Target, a PDZ domain-containing protein from Clupeocephala (possibly a single domain of it): DRCKLHNVALSGGAPWGFTLRGGLEHGEPLIITKVEEGSKAAAVRLQAGDELVTINEVPLNGYRQEAICLVKGSHKTLTLEVKR

Starting nanobody, numbered sequentially along its chain: DVQLVESGGGLVQPGGSLRLSCAASGFTISIYEMGWFRQAPGKEREFIGAISDGGDFTWYAYSEKGRFTISRDNSKNTLYLQMNSLRPEDTAVYYCAASRDWIESGKDYDYWGQGTLVTVSS

In silico complex, binder last:
Amino acid sequence: DRCKLHNVALSGGAPWGFTLRGGLEHGEPLIITKVEEGSKAAAVRLQAGDELVTINEVPLNGYRQEAICLVKGSHKTLTLEVKR
Amino acid sequence: DVQLVESGGGLVQPGGSLRLSCAASGFTISIYEMGWFRQAPGKEREFIGAISDGGDFTWYAYSEKGRFTISRDNSKNTLYLQMNSLRPEDTAVYYCAASRDWIESGKDYDYWGQGTLVTVSS
Repeated sequence: DRCKLHNVALSGGAPWGFTLRGGLEHGEPLIITKVEEGSKAAAVRLQAGDELVTINEVPLNGYRQEAICLVKGSHKTLTLEVKR
Repeated sequence: DVQLVESGGGLVQPGGSLRLSCAASGFTISIYEMGWFRQAPGKEREFIGAISDGGDFTWYAYSEKGRFTISRDNSKNTLYLQMNSLRPEDTAVYYCAASRDWIESGKDYDYWGQGTLVTVSS
């Protein structure tokens, strides 16, 4: 259900201040599990429980390794699309 | 009943090598990010490096680059740290750790081992 999609843009470089659980490697969706208070992720109102679906305009294939690669390749800005 | 147990520590001369092992029981490491840490006497615990749950990505603290290698063997439920060109400054208790979540900062791991002592001395 794409009517619940939210787009956020983080700037200023890593660390971004969130953690991920799951991934298709484990038969699970990619879920934000923690958003650190005072972080760049918190500033753009990313929430625990958000499901990652797009990073830097790249629709995710569901694998955690792809998501990690895209996040680590983001040097100045990181854009996320999440399903809430 | 979840446990991480490090082994392979001991006394080694400067310039030597050691391979540390971290055996997991009570859970399978295949879905966990695994990391190595160390704590020298009188100092804070220091991040060494980590390896992703699939093993495709490793990252290391800058000061340890090129001397230490992290690997994992999910079929043996075991994490490894290969340490080369050891120096007296590497003397510390070495800990492995596991996190179910990917953690960008290399902190706040869920499970920790008891540690294994590495002493680098003439």

All structures and binding effects described here come from computer predictions, not laboratory measurements.

## Step 1: Positions 57 and 100

Problem: The starting nanobody has no reliable placement on the target, so the contacts of its Phe57 (CDR2) and Arg100 (CDR3) are unknown. Would p.Phe57Gln+p.Arg100Asn bind more weakly or more strongly?

Solution: More weakly, the prediction says, and the placement stays uncertain. Losing either an aromatic ring or a positive charge could be responsible.

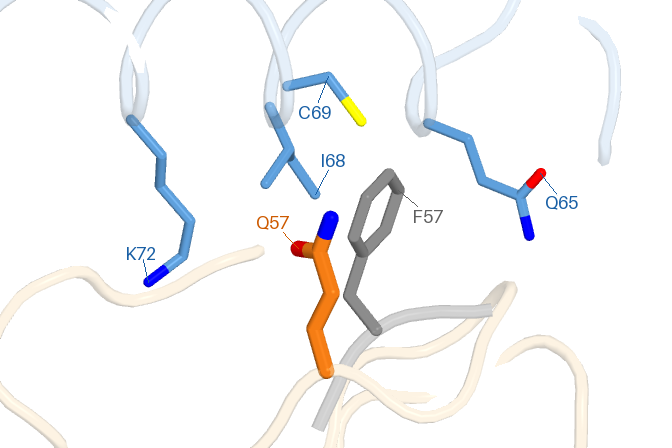
The p.Phe57Gln swap, with the old side chain in gray, the new one in orange, and target Gln65, Ile68, Cys69 and Lys72 in blue. Here and below, any dashes link polar atoms that lie close in one sampled model; some don't hold up in repeat predictions, and the text doesn't count them.

## Step 2: Positions 53 and 102

Problem: Binder Asp53 (CDR2) and Trp102 (CDR3) also lack known partners. Should we prioritize p.Asp53Asn+p.Trp102Leu?

Solution: No, predicted binding falls. With no trustworthy structure, we cannot say whether the lost charge or the lost ring matters.

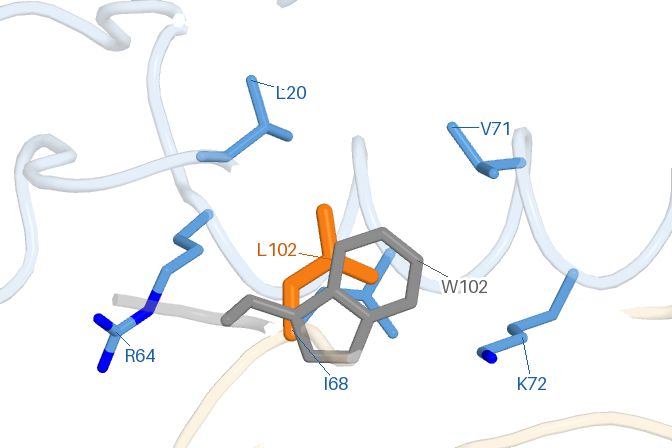
The p.Trp102Leu swap with target Leu20, Ile68, Val71 and Lys72.

## Step 3: Positions 101 and 103

Problem: In CDR3, where contacts remain unknown, p.Asp101Tyr+p.Ile103Asp removes one acid and introduces another. Does this variant bind less well than the starting design?

Solution: Yes, it is expected to. It finds no settled position either, so contacts offer no explanation.

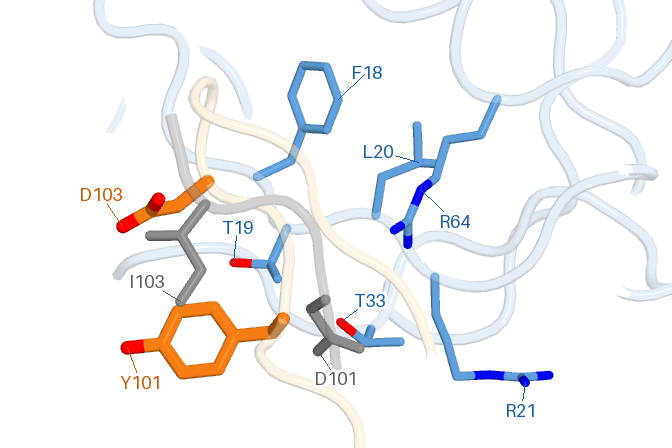
The p.Asp101Tyr+p.Ile103Asp swaps with target Thr19, Leu20, Arg21 and Thr33.

## Step 4: Serine at 104

Problem: Binder Glu104, in CDR3, has no assignable contacts. Is there any benefit from the shorter, uncharged side chain of p.Glu104Ser?

Solution: No predicted benefit, and no harm. The complex remains poorly defined, and we keep the starting design.

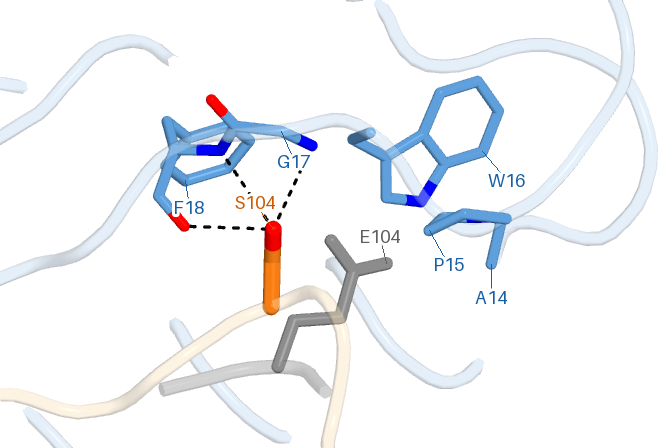
The p.Glu104Ser swap with target Pro15, Trp16 and Gly17.

## Step 5: Isoleucine at 104

Problem: Suppose that same glutamate becomes branched and hydrophobic. Is p.Glu104Ile likely to strengthen binding?

Solution: No, it is predicted to weaken it. The geometry is too uncertain to show why.

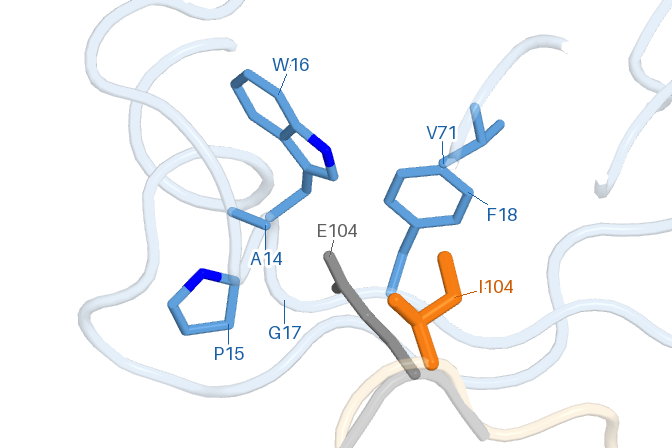
The p.Glu104Ile swap with target Pro15, Trp16, Phe18 and Val71.

## Step 6: Positions 101 and 104

Problem: Still without contacts to guide us, we lengthen one CDR3 acid and reverse the charge of another. Would p.Asp101Glu+p.Glu104Lys bind more weakly or more strongly?

Solution: More weakly, by prediction. No dependable arrangement emerges, and neither swap can be blamed alone.

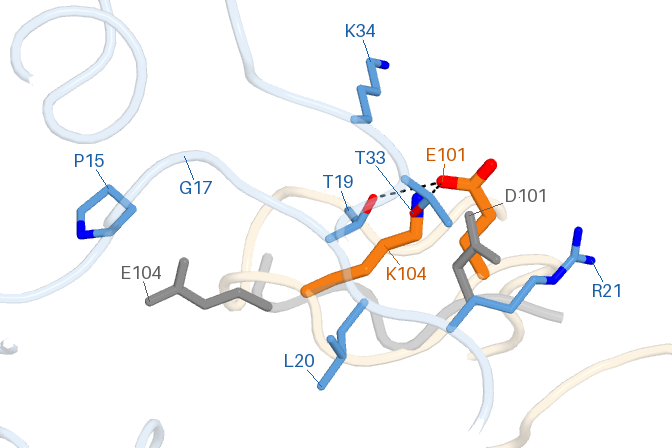
The p.Asp101Glu+p.Glu104Lys swaps with target Pro15, Arg21, Thr33 and Lys34.

## Step 7: Phenylalanine at 102

Problem: Binder Trp102, its partners unknown, becomes smaller but stays aromatic. Does p.Trp102Phe deserve priority?

Solution: Yes, predicted binding rises sharply, making this the best design so far. The nanobody now has a defined position. Its Phe102 forms a backbone-to-backbone hydrogen bond with target strand residue Leu20, and nestles against that leucine and helix residues Ile68, Val71 and Lys72. A single ring probably fits between strand and helix where tryptophan is too bulky.

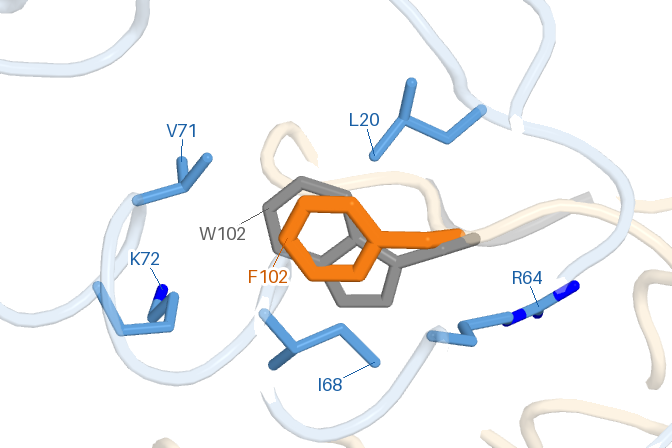
The p.Trp102Phe swap with target Leu20, Ile68, Val71 and Lys72.

## Step 8: Phenylalanine at 104

Problem: Binder Glu104 now rests against target loop residues Pro15 and Trp16, and hydrogen-bonds to the backbone of Trp16 and Gly17. Does p.Glu104Phe bind less well than the best design so far?

Solution: Yes, far less well in the prediction, and the defined placement is lost. A phenyl ring cannot replace those hydrogen bonds, which may explain the drop.

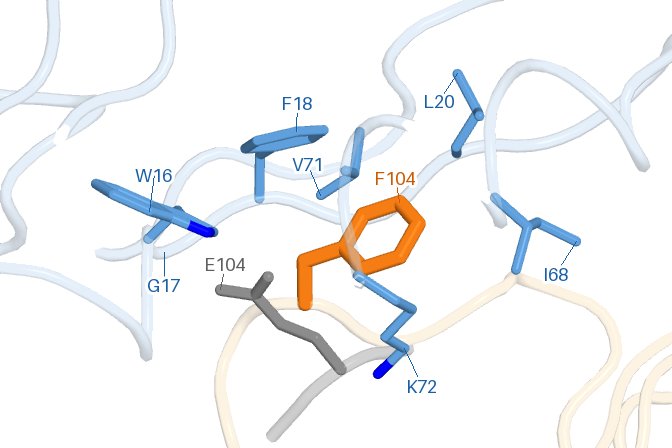
The p.Glu104Phe swap with target Trp16, Gly17, Phe18 and Val71.

## Step 9: Serine at 104, with Phe102

Problem: Serine would keep a polar group facing that same target loop. Is there any benefit from p.Glu104Ser in this design?

Solution: None; it is a large predicted liability, and the nanobody's position becomes uncertain. Serine may lack the necessary reach or charge. The swap is neutral in step 4, perhaps because that design has no settled interface to lose.

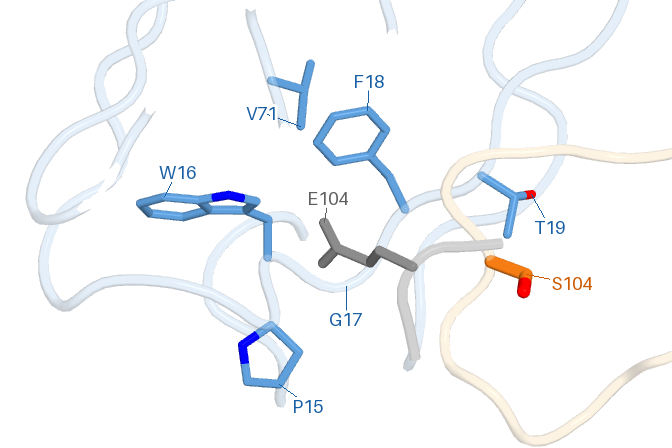
The p.Glu104Ser swap with target Pro15, Trp16, Gly17 and Thr19.

## Step 10: Leucine at 101

Problem: Binder Asp101 lies against target strand residues Leu20, Arg21 and Thr33, with a salt bridge to Arg21 and a hydrogen bond to Thr33. Is p.Asp101Leu likely to strengthen binding?

Solution: No, modelled binding weakens greatly, and no reliable complex remains. Leucine has a similar shape but can make neither polar interaction, which is probably the cost.

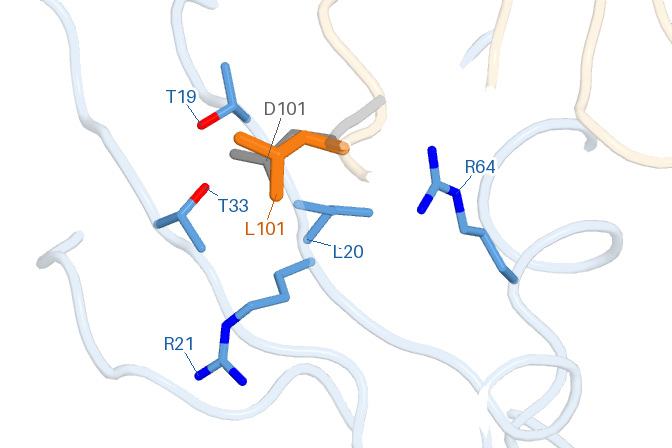
The p.Asp101Leu swap with target Leu20, Arg21 and Thr33.

## Step 11: Histidine at 56

Problem: Binder Asp56, in CDR2, only grazes Gln65 on the target helix. Would p.Asp56His bind more weakly or more strongly?

Solution: More strongly, the model predicts, and we carry it forward. His56 lies against target Gln65 and hydrogen-bonds to it, although binder Glu104 loses its bond to target Gly17. The larger polar ring seems to reach a partner that aspartate hardly can.

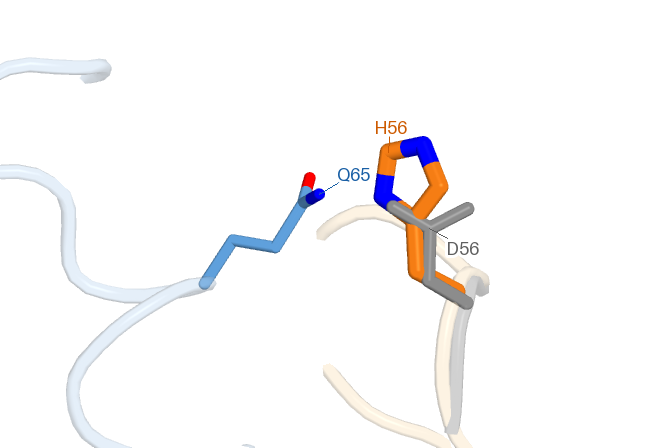
The p.Asp56His swap with target Gln65.

## Step 12: Isoleucine at 101

Problem: Binder Asp101 still engages target Leu20, Arg21 and Thr33. Should we prioritize p.Asp101Ile?

Solution: No, computed binding falls steeply and the placement becomes unreliable. As with leucine, a hydrocarbon side chain apparently cannot stand in for the salt bridge and hydrogen bond.

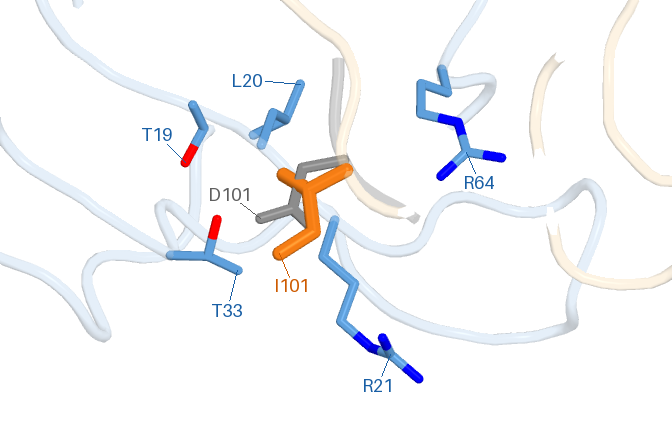
The p.Asp101Ile swap with target Leu20, Arg21 and Thr33.

## Step 13: Positions 57 and 104

Problem: Binder Phe57 covers target Gln65, Ile68 and Cys69, while binder Glu104 touches target Pro15 and bonds to the Trp16 backbone. Does p.Phe57Leu+p.Glu104Arg bind less well than the best design so far?

Solution: Yes, it is expected to bind far less well, with no clear position on the target. Steps 8 and 9 make the loss of glutamate a suspect, but these two swaps are not separated.

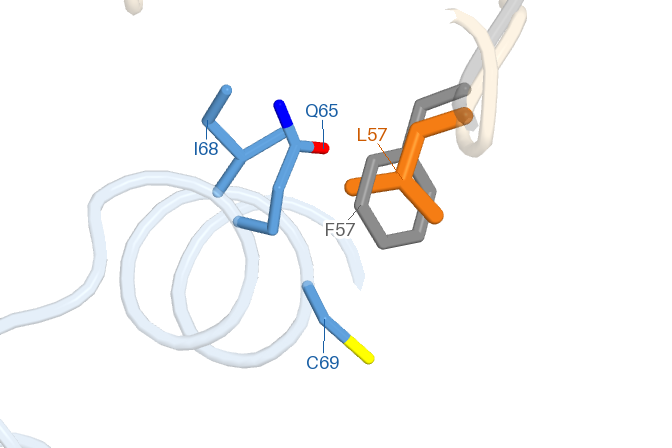
The p.Phe57Leu swap with target Gln65, Ile68 and Cys69.

## Step 14: Positions 56 and 104

Problem: Binder His56 bonds to target Gln65, and binder Glu104 to the target Trp16 backbone. Is there any benefit from p.His56Asp+p.Glu104Ala?

Solution: None; the predicted loss is large. Asp56 and Ala104 merely brush target Gln65 and Thr19, respectively. The nanobody shifts, gaining some packing, but its Asp53 loses a hydrogen bond to target His26 and its Arg100 a salt bridge to target Glu28. Undoing step 11 probably explains part of the loss, and trimming the glutamate may add to it.

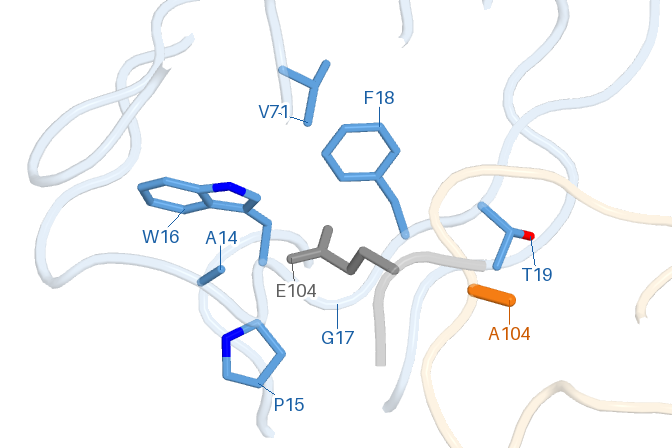
The p.Glu104Ala swap with target Pro15, Trp16 and Thr19.

## Step 15: Positions 33 and 57

Problem: Binder Glu33, in CDR1, has no consistent partner, and binder Phe57 sits on target Gln65, Ile68 and Cys69. Is p.Glu33Asp+p.Phe57Ile likely to strengthen binding?

Solution: Yes, by prediction, and both swaps join the best design so far. Asp33 forms a salt bridge with target Arg64, and Ile57 keeps the same helix contacts, while binder Lys107 loses its salt bridge to target Glu36. The shorter acid may meet the arginine more neatly, but the credit belongs to the pair.

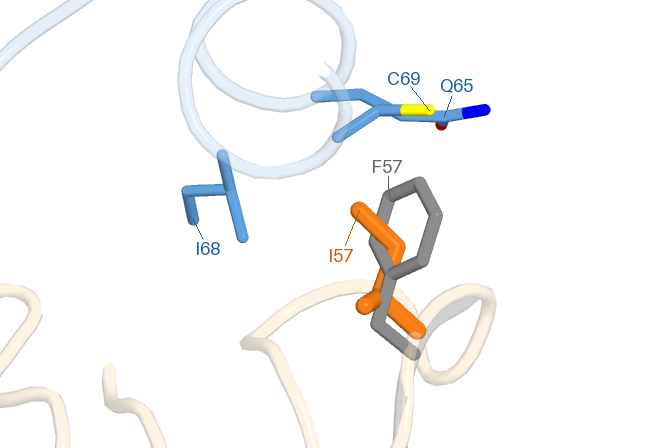
The p.Phe57Ile swap with target Gln65, Ile68 and Cys69.

## Step 16: Isoleucine at 102

Problem: Binder Phe102 sits among target Leu20, Ile68, Val71 and Lys72. Would p.Phe102Ile bind more weakly or more strongly?

Solution: Far more weakly, in the model. Ile102 keeps the backbone hydrogen bond and touches target Leu20, Arg64 and Ile68, but no longer reaches Val71 or Lys72. Being hydrophobic is apparently not enough; the site seems to suit phenylalanine's length and flat shape.

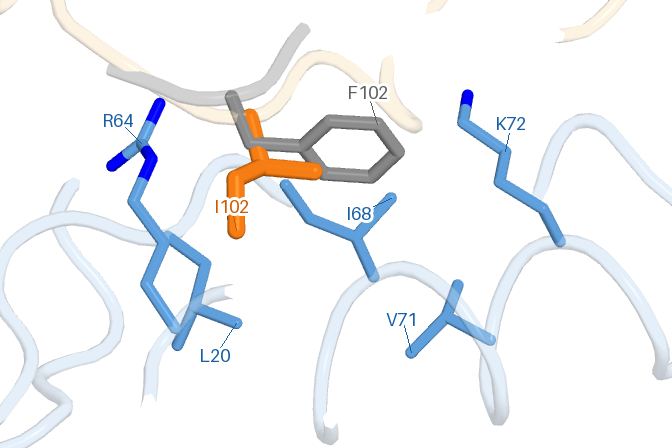
The p.Phe102Ile swap with target Leu20, Arg64, Ile68, Val71 and Lys72.

## Step 17: Aspartate at 105

Problem: Binder Ser105, in CDR3, makes only glancing contact with target Pro15. Is p.Ser105Asp worth prioritizing?

Solution: Not particularly; predicted binding is about the same, so serine stays. Asp105 also just skims target Pro15, although binder Glu104 gains packing there. Position 105 is probably too peripheral for this charge to matter.

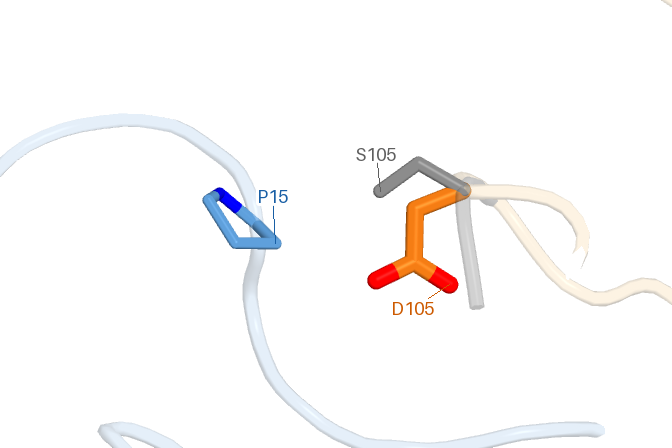
The p.Ser105Asp swap with target Pro15.

## Step 18: Aspartate at 59

Problem: Binder Trp59, in CDR2, leans on target Lys72. Does p.Trp59Asp bind less well than the best design so far?

Solution: Yes, far less well by prediction, even though Asp59 forms a salt bridge with that lysine. Binder Ile57 and Glu104 gain packing, but Phe102 loses touch with target Val71, and Arg100 loses its backbone hydrogen bond to target Arg64. A charge pair plausibly cannot replace a broad ring lying along the lysine's hydrocarbon chain.

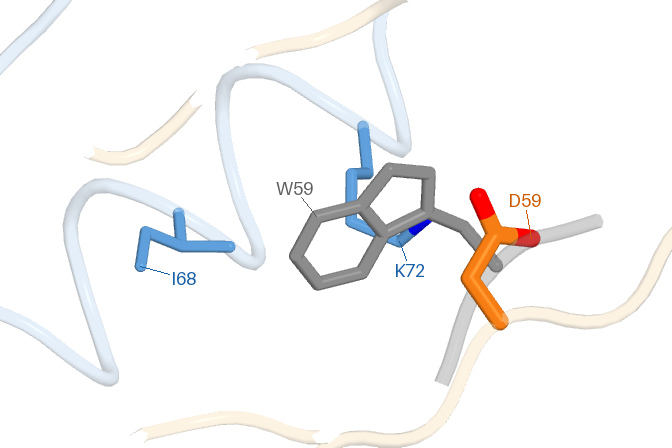
The p.Trp59Asp swap with target Ile68 and Lys72.

## What this target wants

The best design overall carries p.Glu33Asp+p.Asp56His+p.Phe57Ile+p.Trp102Phe. Its interface is confidently modelled, and it is predicted to bind far better than the starting nanobody.

Its sequence is: DVQLVESGGGLVQPGGSLRLSCAASGFTISIYDMGWFRQAPGKEREFIGAISDGGHITWYAYSEKGRFTISRDNSKNTLYLQMNSLRPEDTAVYYCAASRDFIESGKDYDYWGQGTLVTVSS

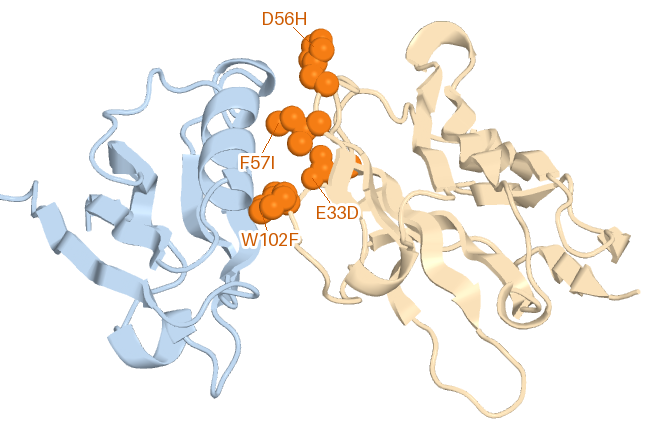
The whole final complex, with the target in pale blue, the binder in pale orange, and side chains that differ from the start as orange spheres.

The predictions favor a CDR3 anchored by phenylalanine at 102, with its backbone paired to target Leu20 and its ring against the helix. Beside it, they favor aspartate at 101 for target Arg21 and Thr33, and glutamate at 104. That glutamate's role is less certain, since it meets the target's Trp16 loop in earlier designs but forms a salt bridge with target Lys72 in the final one.

Along the target helix, they favor histidine at binder position 56 against Gln65, and tryptophan at 59 against Lys72. Isoleucine at 57, covering target Gln65, Ile68 and Cys69, is favored together with aspartate at 33, facing target Arg64. Binder Asp53 and Asp108 also pair with target Arg64 and Lys34, respectively, though neither is tested alone.

The predictions argue against tryptophan or isoleucine at 102, hydrophobic residues at 101, replacing Glu104 once the interface has formed, and trading the ring at 59 for a salt bridge.